Side-chain swaps in an antibody against an IstB-like protein

The target is a bacterial IstB-like ATP-binding protein domain-containing protein.

Target sequence: MGMASRKHFEQAATSIAALGRSELKRRIKNFRGRFRLDFTEDYLNDLSVDRLRHILLAALINAKAHG

Starting antibody Fv: VH: DVQLQESGPGLVKPSQSLSLTCSVTGYSISSGGFWNWIRQFPGNKLEWMGYILFAGFAYYNPSLKNRVSITRDTSKNQFFLKLNSVTAEDTARYYCTRHQRKEHYWGQGTLVTVSA VL: DIVMTQSQKFMSTSVGDRVSITCKASQNVKKFIAWYQQKPGQSPKLLIYSASNRYTGVPDRFTGSGSGTDFTLTINNMKSEDLADYFCQQNLIEPLTFGAGTKLELK

The two are predicted to dock like this:
């Protein structure tokens, strides 16, 4: 299922907004799509929560485009 | 080694669009990172213009909304800046930068002069 | 927008001095501050990230301190190669914003 609807995007963004820092980092590090994301633990530790949310949202939307 | 190099016209007339290319070697722009455009005005003031993420989402400085767009071509490993309706106040040195893995790479910067 | 204020535009100093450059944020930015050094004709170079961590290759004489709204870059035993412009930048939230810079000059 690709990026099909505004409702799906909004639900994903709302879900991500509720995640704490530890869970955001865990999901980014464990992400599996067409390629692995090149983010290290040390780098993620120096990013604000907003940056972590931007990364995870981008990864999830990209993954749905490729199943 | 990651390298970033800006290119584009150095002179742009008022009311036209400024278009710049950042060519990236040594790292795929779709693998990660925040790919930024930052400009430096005469007098040295720095302004963040926006970034594009590895997946193609862009975020912009609200002070530039409606005038700025940042896009990419992953097949060429390049990302782009477009700034519409320029005035002399847009005269600056424009840098592309990459922020990833605590590594901050800056291009050499390219001077763009907006003049009649 | 979070405004970053460097109240001193110029600072006169001598080789060997201890120099402190200050930066104040208009709201709490926690430790999400970077410091950059820029020499004439060059791109800015990262010195300090996350308020107090030295970037790779940065000499020990550069130290960053502070959290919240008040931040300081300190140069111990100032050397002639340290004459440059210094900028703080917050990266807590977009838009990412810079201070106006502080230029170190010889007395």
């Amino acid at each position: 299922m690709g990026m099909a609807s505004r409702k799906h995007f909004e639900q994903a963004a709302t879900s991500i907004a509720a995640l704490g820092r530890s869970e955001l980092k865990r999901r980014i590090k464990n992400f599996r799509g067409r390629f692995r994301l090149d983010f290290t633990e040390d780098y993620l530790n120096d990013l604000s929560v907003d940056r972590l949310r931007h990364i995870l949202l981008a990864a999830l939307i990209n993954a749905k485009a490729h199943g | 080694d990651v390298q970033l190099q800006e290119s584009g016209p150095g002179l742009v007339k008022p009311s036209q669009s400024l278009s710049l290319t950042c060519s990236v070697t040594g790292y795929s722009i779709s693998s990660g990172g925040f790919w930024n455009w930052i400009r430096q005005f005469p007098g040295n003031k720095l302004e963040w213009m926006g970034y594009i993420l590895f997946a193609g989402f862009a975020y912009y400085n609200p002070s530039l909304k409606n005038r700025v767009s940042i896009t990419r071509d992953t097949s060429k490993n390049q990302f782009f800046l477009k700034l519409n309706s320029v005035t002399a106040e847009d005269t600056a040195r424009y840098y592309c930068t990459r922020h990833q893995r605590k590594e901050h790479y800056w291009g050499q910067g390219t001077l763009v002069t907006v003049s009649a | 927008d979070i405004v970053m204020t460097q109240s001193q535009k110029f600072m006169s100093t001598s080789v060997g001095d201890r120099v402190s450059i200050t930066c104040k944020a208009s709201q709490n930015v926690k430790k999400f501050i970077a410091w950059y050094q820029q020499k004439p004709g060059q791109s800015p170079k990262l010195l300090i990230y996350s308020a107090s961590n030295r970037y790779t290759g940065v000499p020990d004489r550069f130290t960053g301190s502070g959290s919240g709204t008040d931040f300081t870059l300190t140069i111990n035993n100032m050397k002639s190669e340290d004459l440059a412009d210094y900028f703080c930048q917050q990266n807590l939230i977009e838009p990412l914003t810079f201070g106006a810079g502080t230029k170190l000059e010889l007395k």

Every structure and outcome here is a computed prediction, and no binding has been measured.

Round 1 swaps H:Gly32 to Ile, H:Phe34 to Trp and H:Arg101 to His (H: and L: mark the heavy and light chains, target residues have no prefix, and each chain is numbered sequentially). Predicted affinity decreases sharply relative to the parent, meaning the best design so far. In the parent, H:Gly32 grazes Phe39, H:Phe34 rests against Tyr43, Arg51 and Ile55, and H:Arg101 forms a salt bridge with Asp38. The variant cannot be placed reliably, so the cause is unclear. The parent changes only when a variant improves on it.

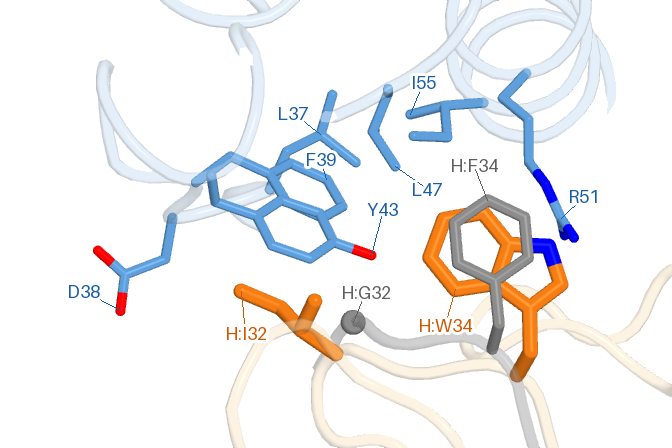
H:Phe34 to Trp and H:Gly32 to Ile, with old side chains gray, new ones orange, and target residues, including Phe39, Tyr43 and Arg51, blue. Each close-up shows one of several predicted models, with close polar atoms joined by dashes; the discussion ignores those that don't recur across predictions.

Round 2 swaps H:Ser30 to Glu, H:Ala55 to Val and L:Asn53 to Arg. Modelled binding moves downward. H:Ser30 and L:Asn53 only brush the target, whereas H:Ala55 sits against Ala58 and Asn62 on a helix. Branched valine may fit poorly there, though no dependable pose confirms it.

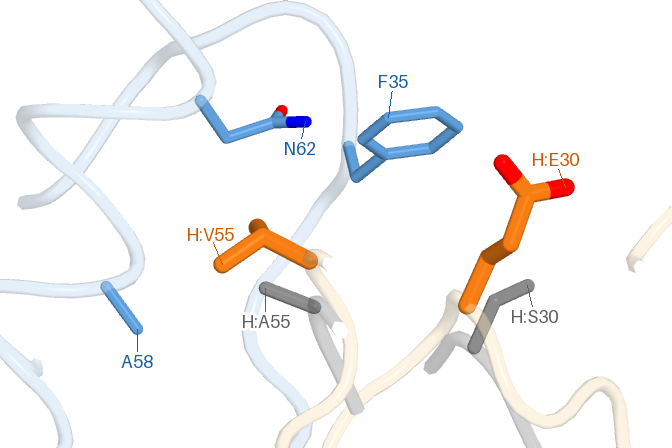
H:Ala55 to Val and H:Ser30 to Glu, with Phe35, Ala58 and Asn62.

Round 3 swaps H:Tyr59 to Ile and H:Arg101 to His. The variant is predicted to bind tighter than the parent. H:Ile59 keeps the contact with His54. H:His101 gives up the Asp38 salt bridge, settles against Asp42, Tyr43 and Asp46, and hydrogen-bonds to Asp46. A compact polar ring plausibly suits this acidic, aromatic patch, although either swap could supply the gain. Both carry forward.

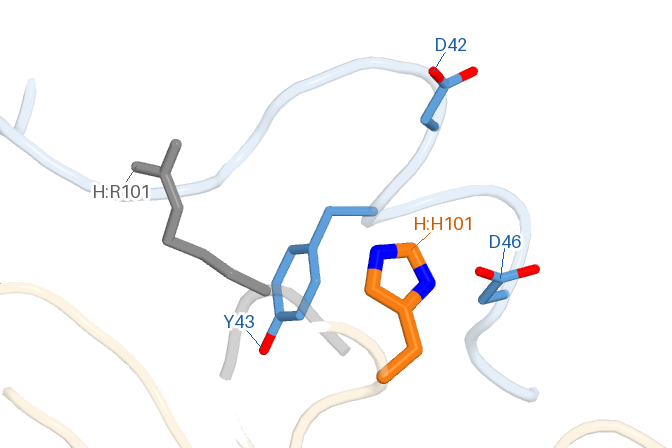
H:Arg101 to His beside Asp42, Tyr43 and Asp46, with the old binder laid onto the new pose.

Round 4 swaps H:Gly32 to Ser and H:Tyr51 to Pro, which is expected to lower affinity. H:Gly32 has no lasting contact, but H:Tyr51 hydrogen-bonds to His54. Proline cannot replace that bond and may distort the backbone, though the variant's placement is too uncertain to tell.

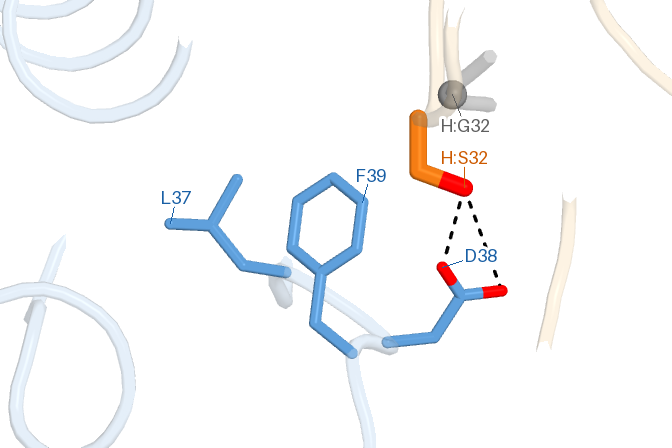
H:Gly32 to Ser, with Leu37, Asp38 and Phe39.

Round 5 swaps H:Ser30 to Ala and L:Phe32 to Val. Computed affinity decreases steeply. H:Ser30 hardly reaches Leu37, while the L:Phe32 ring covers the loop residues Leu47 and Ser48. No trustworthy pose emerges, but valine may be too short to do the same.

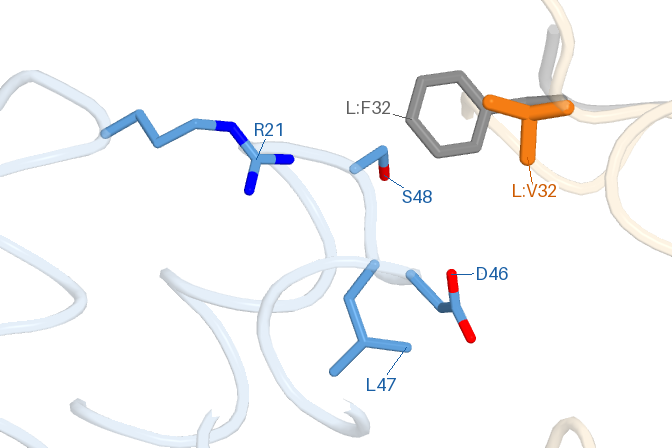
L:Phe32 to Val near Asp46, Leu47 and Ser48, with the variant laid onto the parent's pose.

Round 6 swaps H:Ser31 to Gly and L:Tyr49 to His. Per the model, binding falls. H:Ser31 only skims Arg36 through Asp38, and L:Tyr49 skims Asp46; afterward, just a faint touch on Asp38 remains. Elsewhere, H:Tyr27 loses its hydrogen bond to Asp38, H:Phe54 leaves Phe39 and H:Phe57 leaves the target's Leu57. Peripheral residues may thus help position others.

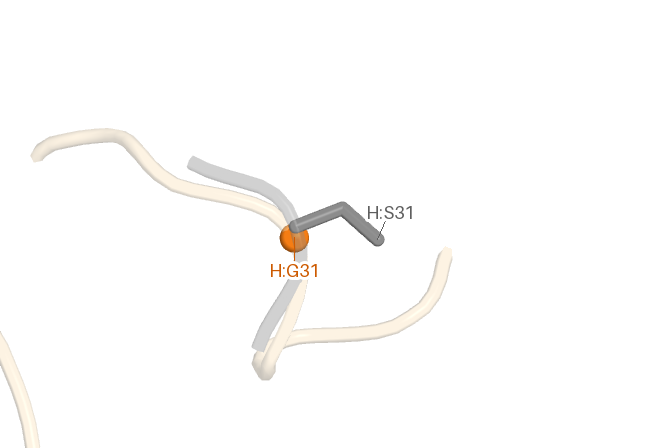
H:Ser31 to Gly, with the old binder laid onto the new pose and no target residue close enough to draw.

Round 7 swaps H:Tyr51 to Met and H:Ala55 to Val. The variant is predicted to bind far more weakly. Methionine lacks the hydroxyl that bonds to His54, and valine again adds bulk by Ala58 and Asn62. Without a reliable pose, both remain suspects.

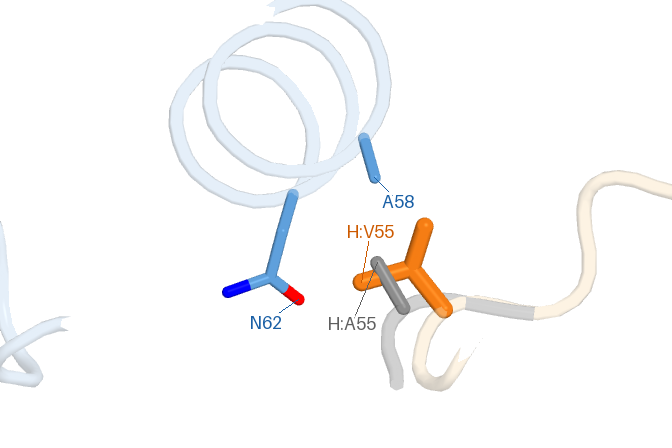
H:Ala55 to Val, with Ala58 and Asn62.

Round 8 swaps L:Asn91 to Ser and L:Glu94 to Thr, which is expected to raise affinity. L:Glu94 pairs with Arg51 and bonds to His54, but puts a negative charge beside Asp50. Neutral threonine makes a backbone hydrogen bond with Asp50 and leans on His54. Where L:Asn91 merely grazes Ser48, serine makes backbone hydrogen bonds with Ser48 and Arg51. H:Tyr51 also engages Arg51. Less repulsion and new bonds probably outweigh the lost salt bridge. Both swaps join the parent.

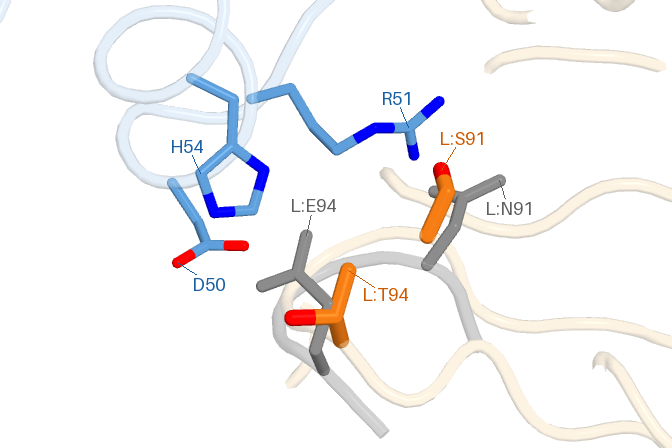
L:Glu94 to Thr and L:Asn91 to Ser, with Asp50, Arg51 and His54.

Round 9 swaps H:Ala55 to Leu and L:Phe32 to His. Predicted affinity decreases. Leucine trades Asn62 for Phe35, Ala58 and Ala59, while H:Phe54 loses Ile55, Ala58 and Ala59, suggesting that the larger residue displaces its neighbor. L:His32 keeps Ser48 but loses Asp46 and Leu47, so blame cannot be assigned.

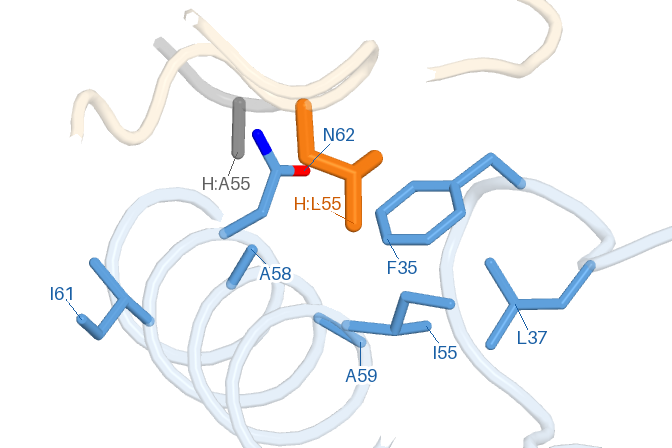
H:Ala55 to Leu, with Phe35, Ala58, Ala59 and Asn62.

Round 10 swaps H:Gly32 to Ile and H:Phe34 to Trp. Modelled binding moves far downward. Isoleucine reaches Leu37 and Phe39, and tryptophan keeps Arg51 and Ile55 while adding His54 and a hydrogen bond to Tyr43. Yet H:Tyr27 releases Asp38, and H:Phe54 releases Phe39 and Ile55. The new contacts seem to cost established ones.

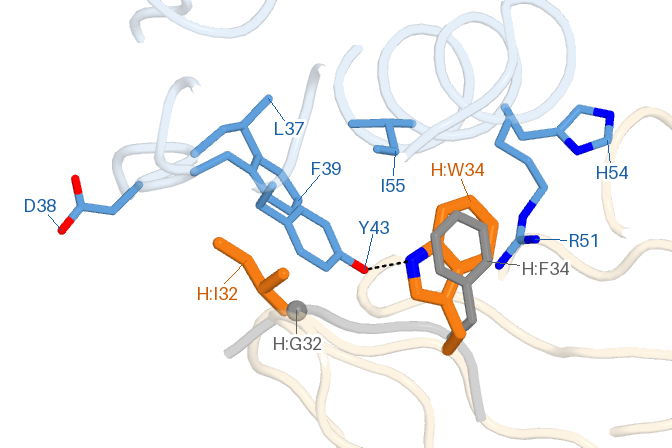
H:Phe34 to Trp and H:Gly32 to Ile, with Leu37, Phe39, Tyr43 and Ile55.

Round 11 swaps H:Tyr27 to Pro, H:Gly32 to Phe and L:Leu96 to Pro. The variant is computed to bind more weakly. H:Phe32 reaches Phe39, Tyr43 and Ile55, but the prolines forfeit the H:Tyr27 bond to Asp38 and the L:Leu96 contact with Arg51. H:Tyr51 also loses Arg51, and H:Phe54 loses Phe39. The added ring apparently cannot compensate.

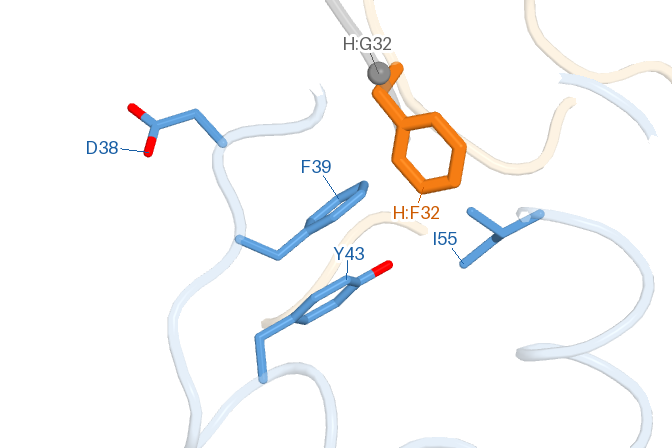
H:Gly32 to Phe, with Asp38, Phe39, Tyr43 and Ile55.

Round 12 swaps H:Phe34 to Tyr and H:Phe57 to Val, which is expected to reduce affinity. Tyrosine retains Arg51 and Ile55 and adds a hydrogen bond to the Arg51 backbone. Valine holds Ala58 and Ile61 but falls short of the target's Phe9, His54 and Leu57. That shrunken, largely hydrophobic contact is the likelier cause.

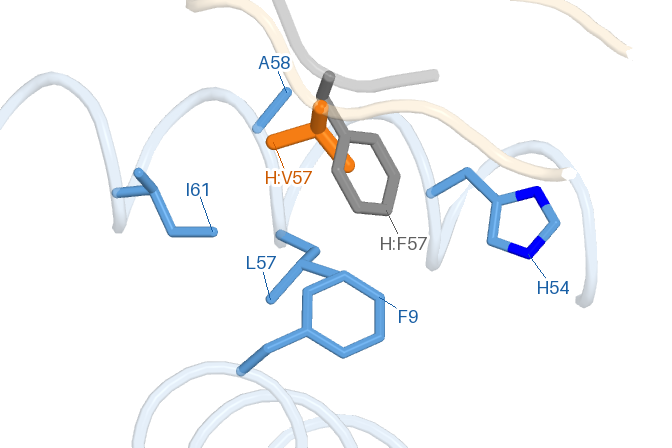
H:Phe57 to Val, with the target's Phe9, His54, Leu57, Ala58 and Ile61.

Round 13 swaps H:Gly33 to Ala and H:Ile59 to Leu. Predicted affinity is roughly maintained. The added methyl firms up a faint contact with Phe39, and leucine meets His54 as isoleucine does. Neither conservative swap is kept.

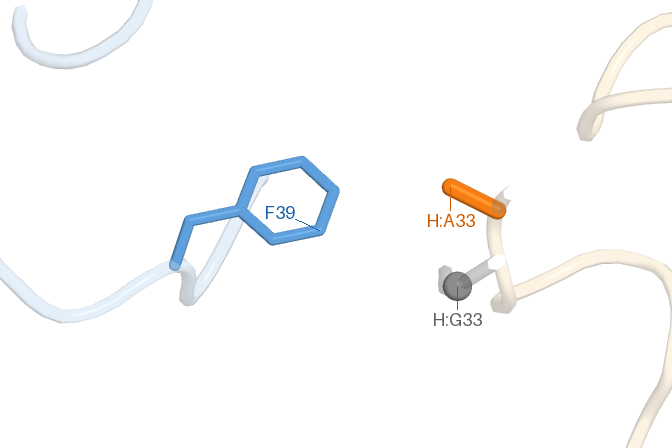
H:Gly33 to Ala, with Phe39.

Round 14 swaps H:Gly32 to Ile and L:Leu92 to His. Per the model, binding hardly moves, and the parent stays. L:His92 preserves the Ser48 hydrogen bond, which uses the backbone. H:Ile32 lies against Leu37, Asp38 and Phe39, perhaps offsetting the renewed loss of Asp38 by H:Tyr27 and Phe39 by H:Phe54. Isoleucine alone therefore seems unlikely to explain round 10.

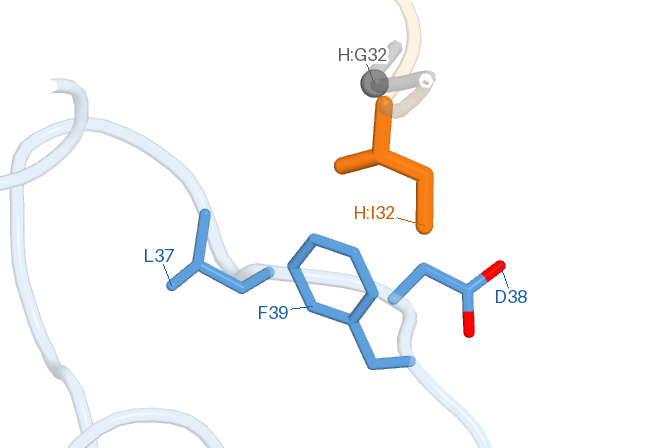
H:Gly32 to Ile, with Leu37, Asp38 and Phe39.

Round 15 swaps H:Ser31 to Arg and L:Ser50 to Tyr. Variant and parent are predicted to bind about equally. H:Arg31 retains the bond to Asp38, which runs between backbones and needs no particular side chain. L:Tyr50 loses only a marginal touch on Asp46. Neither carries forward.

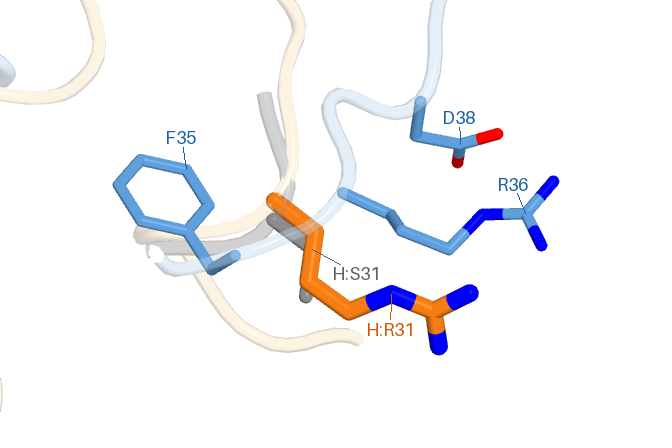
H:Ser31 to Arg, with Phe35, Arg36 and Asp38.

Round 16 swaps H:Gln100 to Asp and H:Lys102 to His, which is expected to leave affinity essentially intact. Aspartate stays against Tyr43 and adds a hydrogen bond to it, while histidine bonds to Asp46 where lysine has no stable partner. These gains do not explain the flat result, and the parent stands.

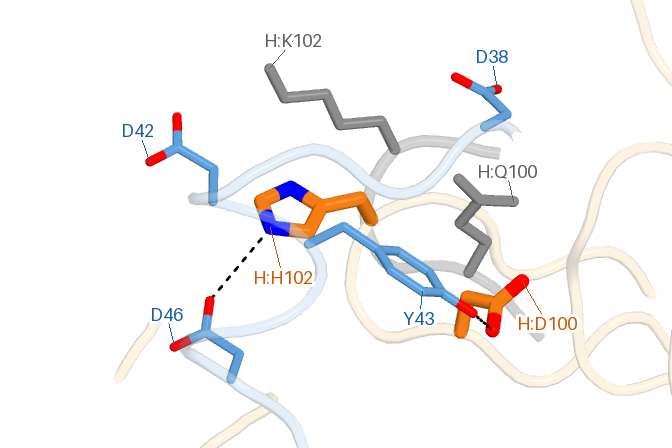
H:Gln100 to Asp and H:Lys102 to His, with Asp38, Asp42, Tyr43 and Asp46.

Round 17 swaps H:Phe34 to Trp, H:Phe57 to Leu and L:Phe32 to His. Predicted affinity increases. Tryptophan keeps Arg51 and Ile55, extends to Phe39 and Leu47, and hydrogen-bonds to Tyr43. Leucine, unlike valine, spans the whole patch that H:Phe57 covers. L:His32 retains Leu47 and Ser48 and bonds to the Asp46 backbone. All are kept, and none can take sole credit. Tryptophan here accompanies H:Gly32, suggesting that pairing it with H:Ile32 overcrowds the site in rounds 1 and 10.

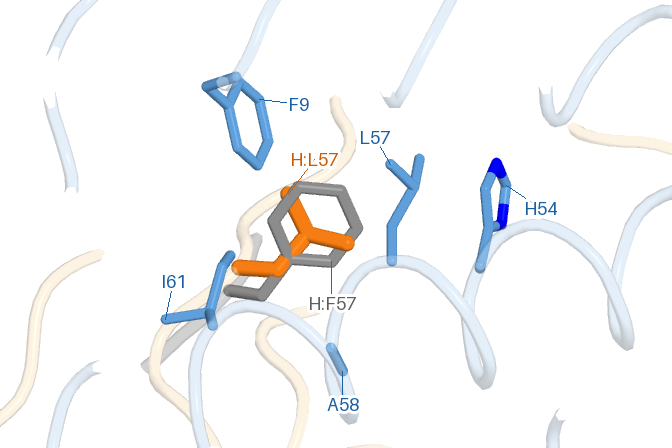
H:Phe57 to Leu, with the target's Phe9, His54, Leu57, Ala58 and Ile61.

The round 17 design is the best overall and is predicted to bind far better than the start, with moderate confidence in its modelled interface.

Its sequence: VH: DVQLQESGPGLVKPSQSLSLTCSVTGYSISSGGWWNWIRQFPGNKLEWMGYILFAGLAIYNPSLKNRVSITRDTSKNQFFLKLNSVTAEDTARYYCTRHQHKEHYWGQGTLVTVSA VL: DIVMTQSQKFMSTSVGDRVSITCKASQNVKKHIAWYQQKPGQSPKLLIYSASNRYTGVPDRFTGSGSGTDFTLTINNMKSEDLADYFCQQSLITPLTFGAGTKLELK

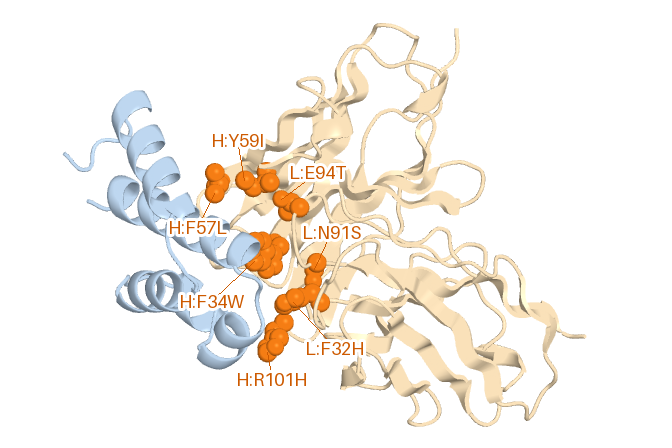
The whole final complex, with the target pale blue, the binder pale orange and side chains that differ from the start as orange spheres.

The predictions favor a snug hydrophobic core along the target helix from Arg51 to Asn62. It takes a large aromatic at H:34, the packing of H:Leu53 and H:Phe54, a small residue at H:55, at least leucine's reach at H:57, and isoleucine or leucine at H:59.

Around that core, they favor hydrogen-bonding rings: H:Tyr27 at Asp38, H:Tyr51 at Arg51 and His54, and histidines at H:101 and L:32 near Asp46. Small, neutral polar residues at L:91 and L:94 suit Asp50 and Arg51. Because the swaps come in groups, these preferences are inferences.

The predictions argue against enlarging H:32 and H:34 together, adding bulk at H:55, shrinking H:57 or L:32 to valine, replacing H:Tyr51, putting proline at contact positions, or leaving a negative charge beside Asp50.